# A nanobody against archaeal translation initiation factor 1A

The starting design is a 117-residue nanobody that lies across the strands of archaeal translation initiation factor 1A, holding on through CDR3, CDR2 and part of its framework.

Target sequence: MADQDDGEQDIGRVKTPRGEQVLGIVLRKEGGGKYRVYCTDGNKRICRIPGSKKRGLWVKRDSVVLIEPWDIQGDEKGDIVESYSQAQTEWLEDRDYLDEISEFL

Starting nanobody: QVQLQESGGGLVQAGGSLRLSCKASGITVSTYDMTWYRQAPGKERELVALIYRTGSIDTVDSVKGRFTISRDNVQNTVYLEMNNLKPEDTAVYYCNADDSKGALEYWGQGTQVTVSS

Predicted starting complex, target first:
Amino acid sequence: MADQDDGEQDIGRVKTPRGEQVLGIVLRKEGGGKYRVYCTDGNKRICRIPGSKKRGLWVKRDSVVLIEPWDIQGDEKGDIVESYSQAQTEWLEDRDYLDEISEFL
Amino acid sequence: QVQLQESGGGLVQAGGSLRLSCKASGITVSTYDMTWYRQAPGKERELVALIYRTGSIDTVDSVKGRFTISRDNVQNTVYLEMNNLKPEDTAVYYCNADDSKGALEYWGQGTQVTVSS
């Protein structure tokens, strides 16, 4: 006897920041495929979805996203490399990944 | 109180030029990211040109080489020099000041630019 149901398995794997990556929330669409993102390091960045990911990422106002800062102007620019579902966002919030952007959630 | 006041809009023939001004009070333009946006009827607002507080400049491809953003820190004013204007440049142009490290942003009321063919 022991029927264990781990109900957290339905959200899939939640990718967390590695290296210089930061999380952020999309404040608005800027046009030309670009987005203004408020990031957990306190920077607002103009971000784009790189061509290799355009078919797999949908981003709108209030999306929580993973940002790869650019090598040049990295405090000002970045690439959106992941977008999180509501369930994944809650997972991140429960583990204190989103404290710096909580006023936008 | 913070105010951004745009001026310099108007009606101009295609190929003509205009200079928009955004005079700020209550903030210092050199400590904000300053942006010109535009919005045509029935379209979403889009970024046109941005001068970061660092002095770096971004300009969208559709106006590159025709529009130049600049900042005068003595006059506390941001400009958009618009040359070789085209009918598709017709829009309301807005000035925006964005705190690069927080939630603060401010908007002007907009100035109409109309480019006739």
């Amino acid at each position: 006897m022991a029927d264990q149901d781990d109900g957290e398995q339905d959200i899939g794997r939640v990718k967390t920041p590695r290296g210089e990556q930061v999380l952020g929330i999309v404040l608005r669409k800027e046009g030309g495929g670009k987005y203004r993102v408020y990031c957990t390091d306190g920077n607002k960045r103009i971000c784009r979805i790189p061509g290799s990911k355009k078919r797999g990422l949908w981003v709108k106002r209030d999306s929580v996203v993973l940002i790869e800062p650019w090598d040049i102007q990295g405090d000002e620019k970045g690439d959106i490399v992941e977008s999180y579902s509501q369930a994944q966002t809650e997972w991140l919030e429960d583990r204190d990944y989103l404290d710096e952007i909580s006023e936008f959630l | 109180q913070v105010q951004l006041q745009e001026s310099g809009g108007g009606l101009v023939q295609a190929g003509g030029s205009l200079r928009l001004s955004c005079k700020a009070s209550g903030i210092t333009v050199s400590t904000y990211d300053m942006t010109w946006y535009r919005q045509a009827p029935g379209k979403e607002r889009e970024l046109v040109a941005l001068i970061y507080r660092t002095g770096s400049i971004d300009t969208v491809d559709s106006v590159k080489g025709r529009f130049t953003i600049s900042r005068d820190n003595v006059q506390n004013t941001v400009y958009l020099e618009m040359n070789n204007l085209k009918p598709e440049d017709t829009a309301v142009y807005y000035c925006n000041a964005d705190d690069s490290k927080g939630a603060l942003e401010y908007w002007g009321q907009g100035t109409q630019v109309t480019v006739s063919s």

Residues are numbered sequentially along each chain, not by an antibody scheme. All structures and binding changes here are computed, and none is confirmed by measurement.

In CDR3, D98 forms salt bridges with the target's R28, R36 and K44, and E105 also pairs with that R28. In CDR2, L50 rests on the target's I46, Y52 and T54 meet its E76, and D58 pairs with its K77. Framework residues Y37 and L47 hold the target's E30. Each variant replaces nanobody residues in the best design so far and is compared with it.

## The charged contacts of CDR3 and CDR2

Does D98E leave the target more firmly bound in the prediction?

Result: Yes, more firmly, and E98 is kept. It makes the same salt bridges to the target's R28, R36 and K44, so its extra length may help by letting its surroundings resettle. The nanobody's D33 now pairs with the target's K44, and K101 meets the target's Y38 and E103, although T54 and G102 lose hydrogen bonds.

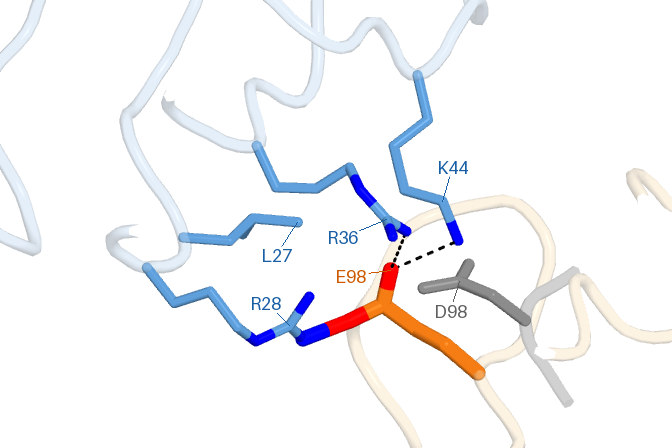
D98E beside the target's R28, R36 and K44, with the old side chain gray, the new one orange and target residues blue. These views use one predicted model apiece and draw its polar contacts as dashes; some don't hold up in repeat predictions, and the text doesn't count them.

What does T54N with D58S do to predicted binding?

Result: Nothing notable, and neither is kept. In CDR2, N54 gives up a faint contact with the target's E76, while S58 loses the salt bridge to its K77. Y52 gains a hydrogen bond to the backbone of the target's K44. The salt bridge seems dispensable, or else is compensated.

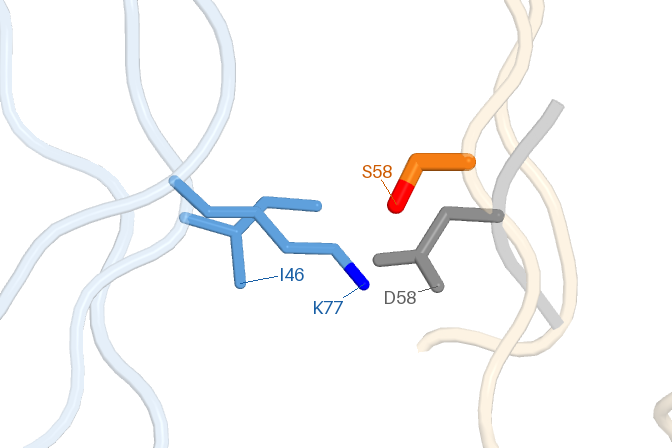
D58S beside the target's I46 and K77.

Is the variant with T54E, E98R and K101R a stronger binder in the model?

Result: No, it is far weaker, with no reliable placement on the target. R98 would bring a positive charge among the target's R28, R36 and K44, and E54 a negative one near its E76. Repulsion is plausible, but no single replacement can be blamed.

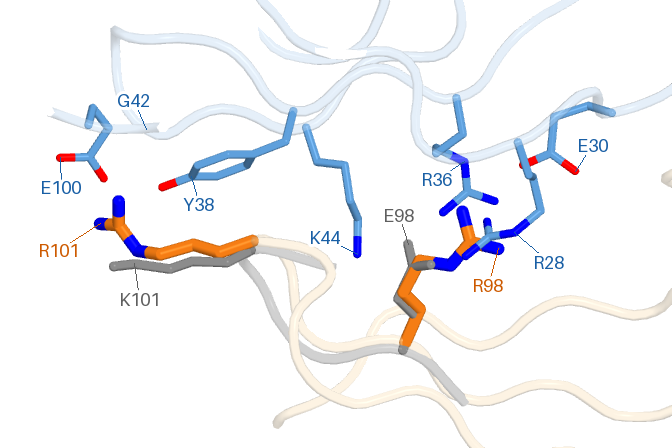
K101R and E98R laid onto the earlier pose, near the target's R28, R36, Y38 and K44.

## Position 52 and the tip of CDR3

What is the expected affinity change for Y52W with D99N?

Result: A large increase, and both are carried forward. Y52 lay against only the target's E76, whereas W52 also covers its K44 and I46. The broad indole probably suits the nonpolar parts of these side chains. N99 keeps the backbone hydrogen bond to the target's K44 while shedding a charge, and may share the credit.

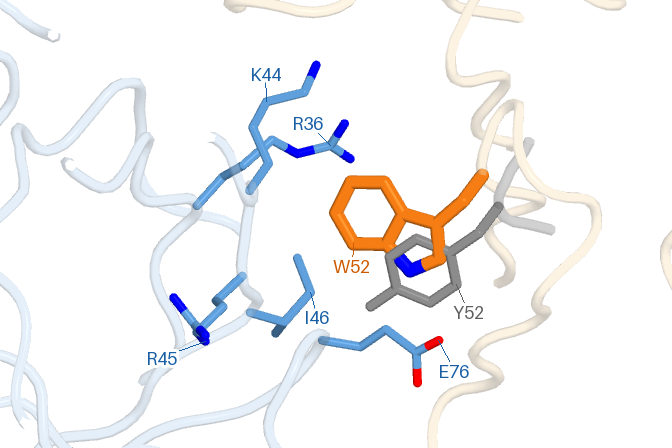
Y52W among the target's K44, I46 and E76.

Is the W52D and S100Q variant predicted to gain or lose affinity?

Result: It loses a great deal and has no dependable pose. Aspartate removes the ring spanning the target's K44, I46 and E76 and would put a like charge near that glutamate. Q100 also enlarges a CDR3 residue that only grazed the target.

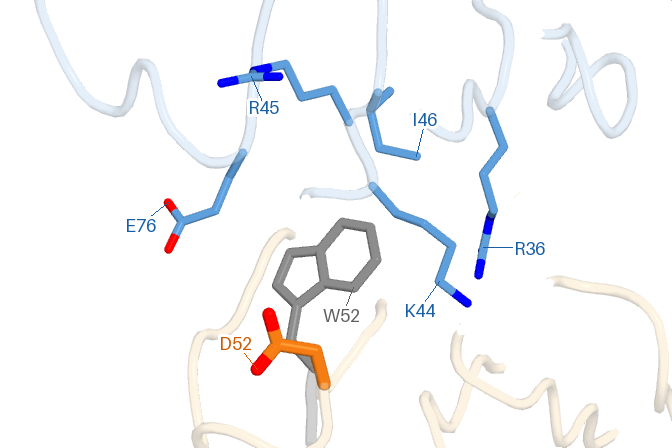
W52D laid onto the earlier pose, near the target's K44, I46 and E76.

What do D33A, S100F and K101P do to the modelled affinity?

Result: They lower it sharply, leaving the pose uncertain. A33, in CDR1, cannot pair with the target's K44, nor P101 with its E103. A bulky F100 beside a rigid proline may also distort CDR3.

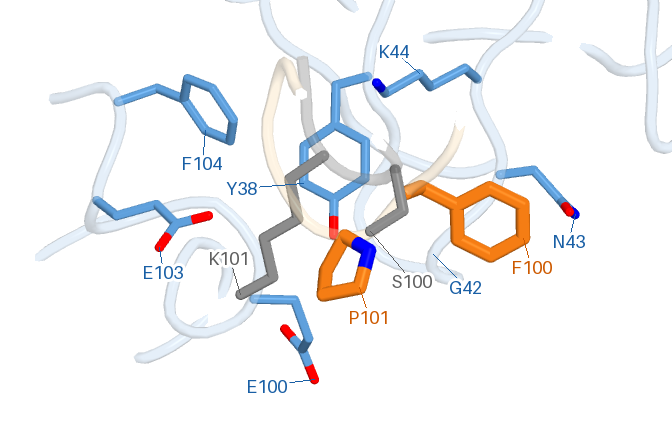
K101P and S100F near the target's Y38, K44, E103 and F104.

Does G102M give a firmer predicted hold on the target?

Result: No, a much looser one. G102 skims the target's L27, K44 and F104, while M102 contributes only a backbone hydrogen bond to that K44. Despite new hydrogen bonds from T54 and S100, D33 loses the target's K44, and T35 and Y37 lose its R36. The loop may need glycine's small size or flexibility to seat well.

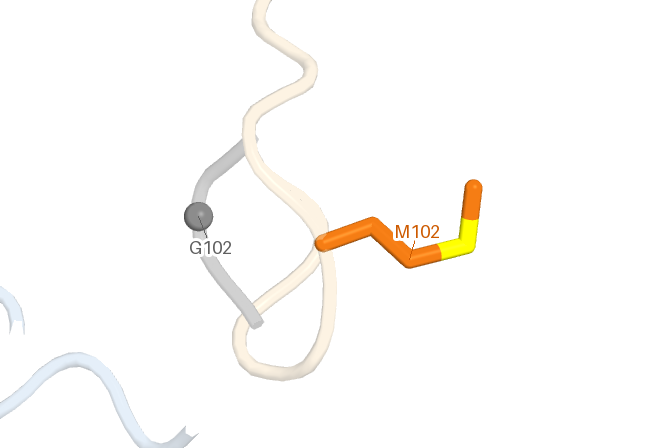
G102M with the old binder laid onto the new pose, and no target residue close enough to draw.

## The CDR2 face and the base of CDR3

What do V29I, D58Y and E105N do to computed binding?

Result: They strengthen it, and all are kept. Y58 trades the salt bridge with the target's K77 for packing against that lysine and I46, extending the aromatic cover. N105 holds the target's R28 by a hydrogen bond instead of a salt bridge. Position 29, in CDR1, has no lasting contact either way. The ring is an appealing explanation, but its effect is not isolated.

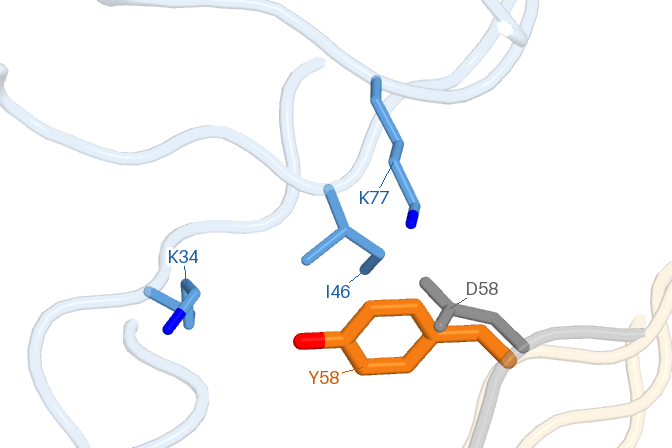
D58Y beside the target's K34, I46 and K77.

Is the W52F and N105E variant predicted to be a stronger binder?

Result: No, far weaker. F52 retains the target's E76 but no longer packs on its K44 and I46. E105 restores the salt bridge to the target's R28, yet A103 comes away from its F104. Since earlier designs accommodate E105, the smaller ring is the likelier cause.

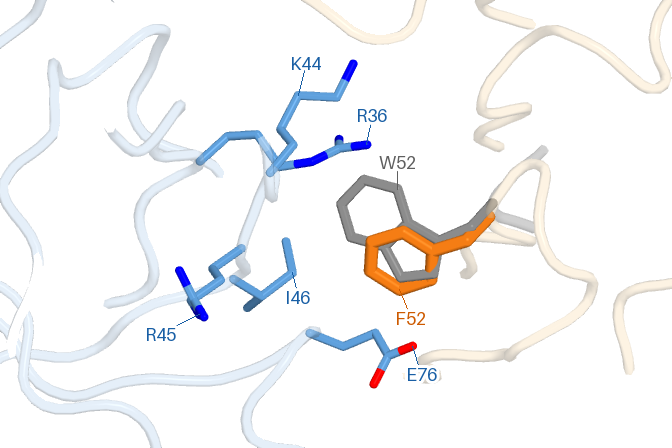
W52F near the target's K44, I46 and E76.

What affinity change is expected from Y58N, S100A and G102Y?

Result: A large decrease, with no trustworthy pose. N58 removes the ring lying on the target's I46 and K77, and Y102 adds bulk where methionine also fared poorly. The contribution of A100 is unclear.

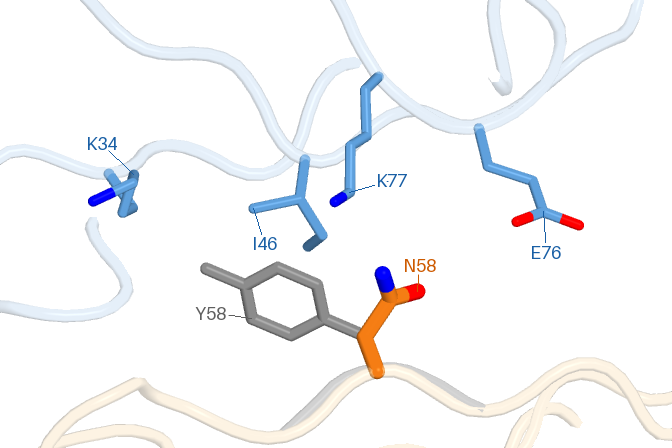
Y58N laid onto the earlier pose, near the target's I46 and K77.

Does the W52Y and N99D variant gain or lose predicted affinity?

Result: It loses affinity. Y52 hydrogen-bonds to the backbone of the target's E76 but gives up packing on its K44 and I46. D99 keeps its backbone bond to the target's K44, while S100 loses its own. Reversing the earlier pair supports its value without separating the two replacements.

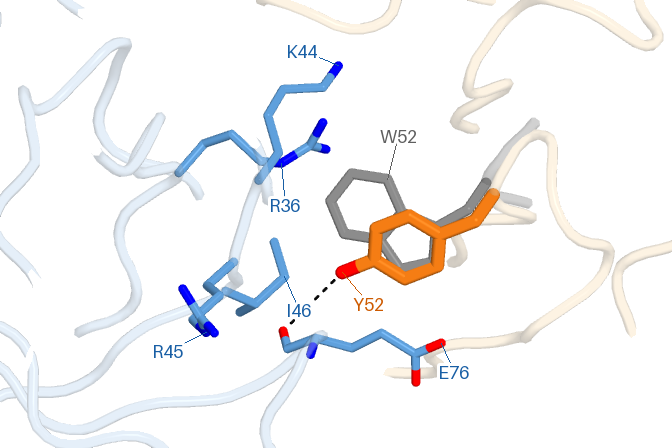
W52Y near the target's K44, I46 and E76.

What does N105G do to the nanobody's computed affinity?

Result: It lowers it greatly. Glycine cannot make asparagine's hydrogen bond to the target's R28, and the nanobody's R53 ends up near the like-charged target K44. The lost bond probably matters, and a floppier CDR3 may add to the cost.

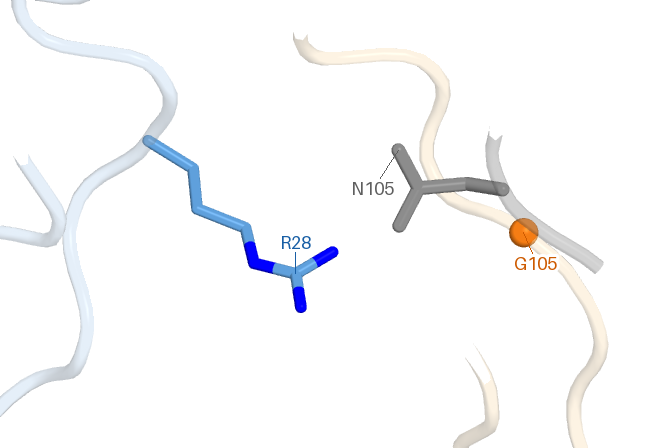
N105G beside the target's R28.

## The loops around the target's K44 and I46

Do S100K and G102D leave the target more firmly bound in the model?

Result: No, much less firmly. Both new residues bond to the target's K44 through their backbones, and neither charge finds a salt bridge. D33 switches from the target's K44 to its R36, which T35 and L50 release. As with G102M, a side chain at 102 may unsettle the wider interface.

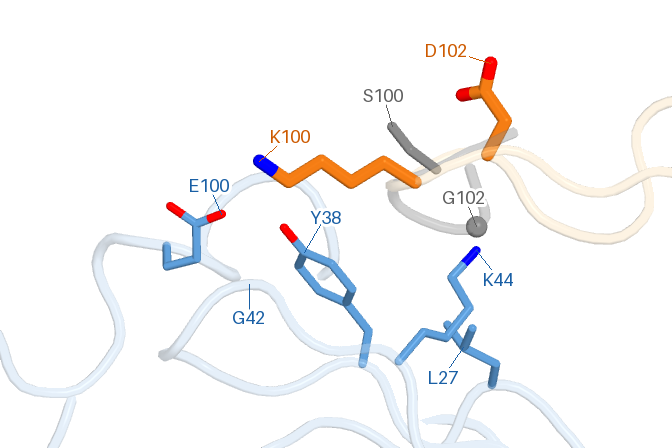
S100K and G102D near the target's L27, Y38, K44 and E100.

What do L50K, Y58T and S100P do to predicted binding?

Result: They weaken it severely, and no convincing pose emerges. L50 packed on the target's R36 and I46, an unpromising place for a positive charge. T58 removes the ring covering the target's I46 and K77, and P100 may bend the backbone that bonds to its K44.

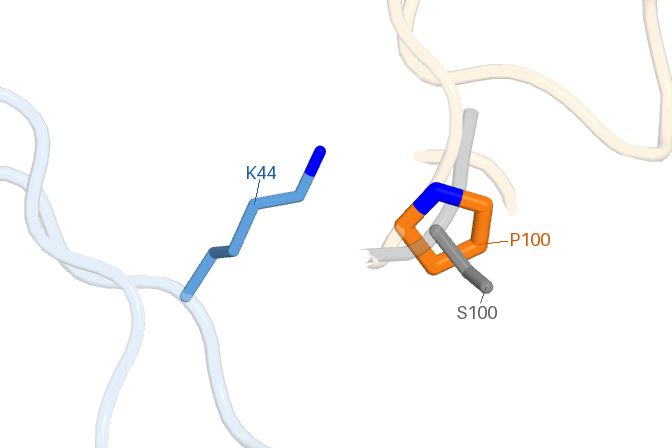
S100P laid onto the earlier pose, beside the target's K44.

Is the variant with S100A, G102R and N105V expected to bind more strongly?

Result: No, far more weakly. A100 loses the backbone bond to the target's K44 and only brushes its F104. R102 finds no stable partner, and V105 cannot hydrogen-bond to the target's R28 through its side chain. This fits the separate losses at 102 and 105.

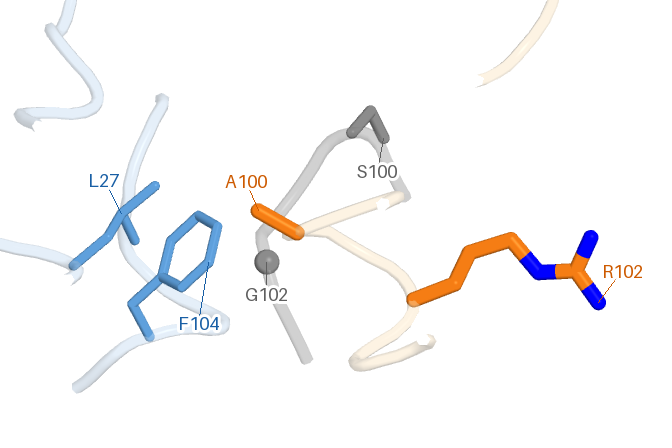
G102R and S100A near the target's L27 and F104, with the old binder laid onto the new pose.

What is the expected affinity change for W52F, N96I and K101G?

Result: A large decrease. F52 again packs only on the target's E76. G101 gains a backbone bond to the target's K44 but forfeits its Y38 and E103. Position 96 in CDR3 makes no lasting contact before or after, while framework L47 loses its backbone bond to the target's E30.

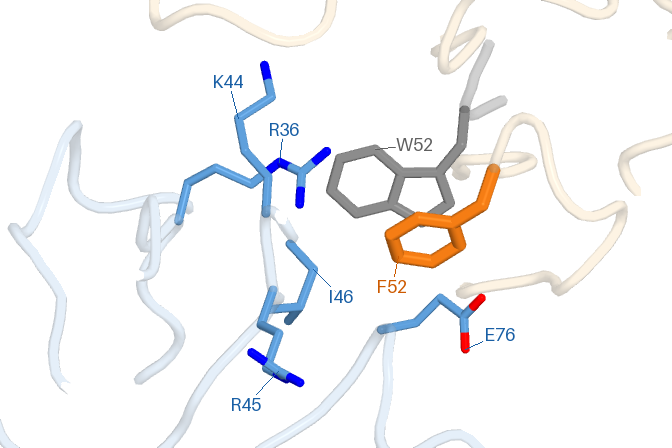
W52F beside the target's R36, K44, I46 and E76.

Is affinity predicted to be gained or lost with L50K, W52N and N96D?

Result: Much is lost, and the model cannot settle on a pose. K50 and N52 replace two nonpolar contacts on the target's I46 with polar groups, a likely cost. D96 adds a charge at a position that had no steady target contact, with unknown effect.

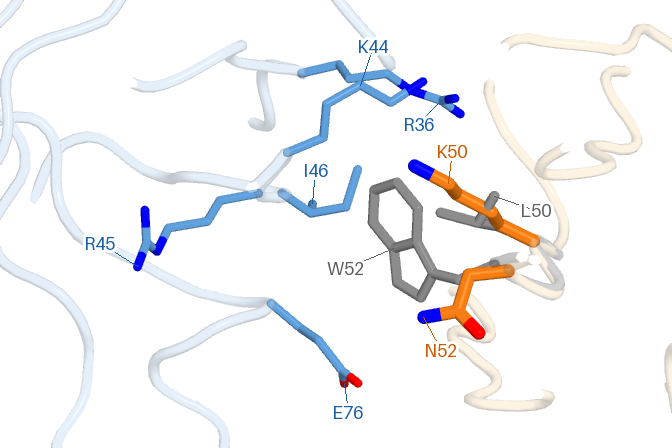
W52N and L50K laid onto the earlier pose, near the target's R36, K44, I46 and E76.

## What this target wants from a binder

The best design overall carries V29I, Y52W, D58Y, D98E, D99N and E105N. It has a confidently modelled interface and is predicted to bind far better than the start.

Final nanobody: QVQLQESGGGLVQAGGSLRLSCKASGITISTYDMTWYRQAPGKERELVALIWRTGSIYTVDSVKGRFTISRDNVQNTVYLEMNNLKPEDTAVYYCNAENSKGALNYWGQGTQVTVSS

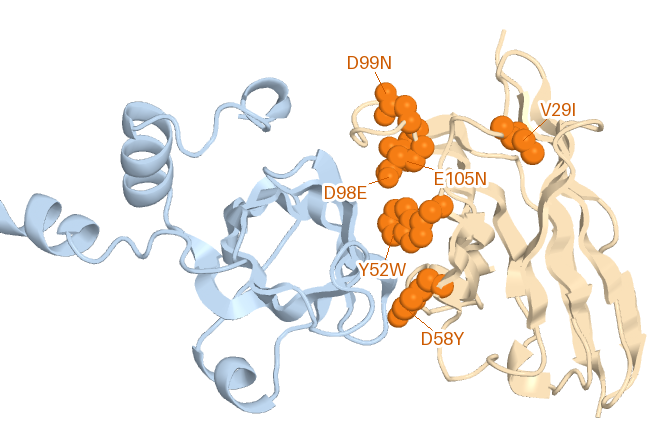
The final complex, with the target pale blue, the nanobody pale orange and side chains that differ from the start as orange spheres.

The predictions favor an acidic side chain at nanobody position 98, glutamate over aspartate, facing the target's R28, R36 and K44. They also favor nonpolar cover over the target's I46 from L50, W52 and Y58, although the support for these comes from combined replacements.

In CDR3, the preferred pattern is glycine at 102 and a hydrogen-bonding side chain at 105 for the target's R28. N99 and S100 bond through their backbones to the target's K44, and K101 reaches its Y38 and E103. Around these loops, D33 pairs with the target's K44, T35 bonds to its R36, and framework Y37 and L47 hold its E30.

The predictions argue against smaller residues at 52, added bulk at 102 and loss of the polar group at 105. Positive charge at 50 or 98 and proline in the CDR3 tip also look unfavorable, though each appears only alongside other replacements.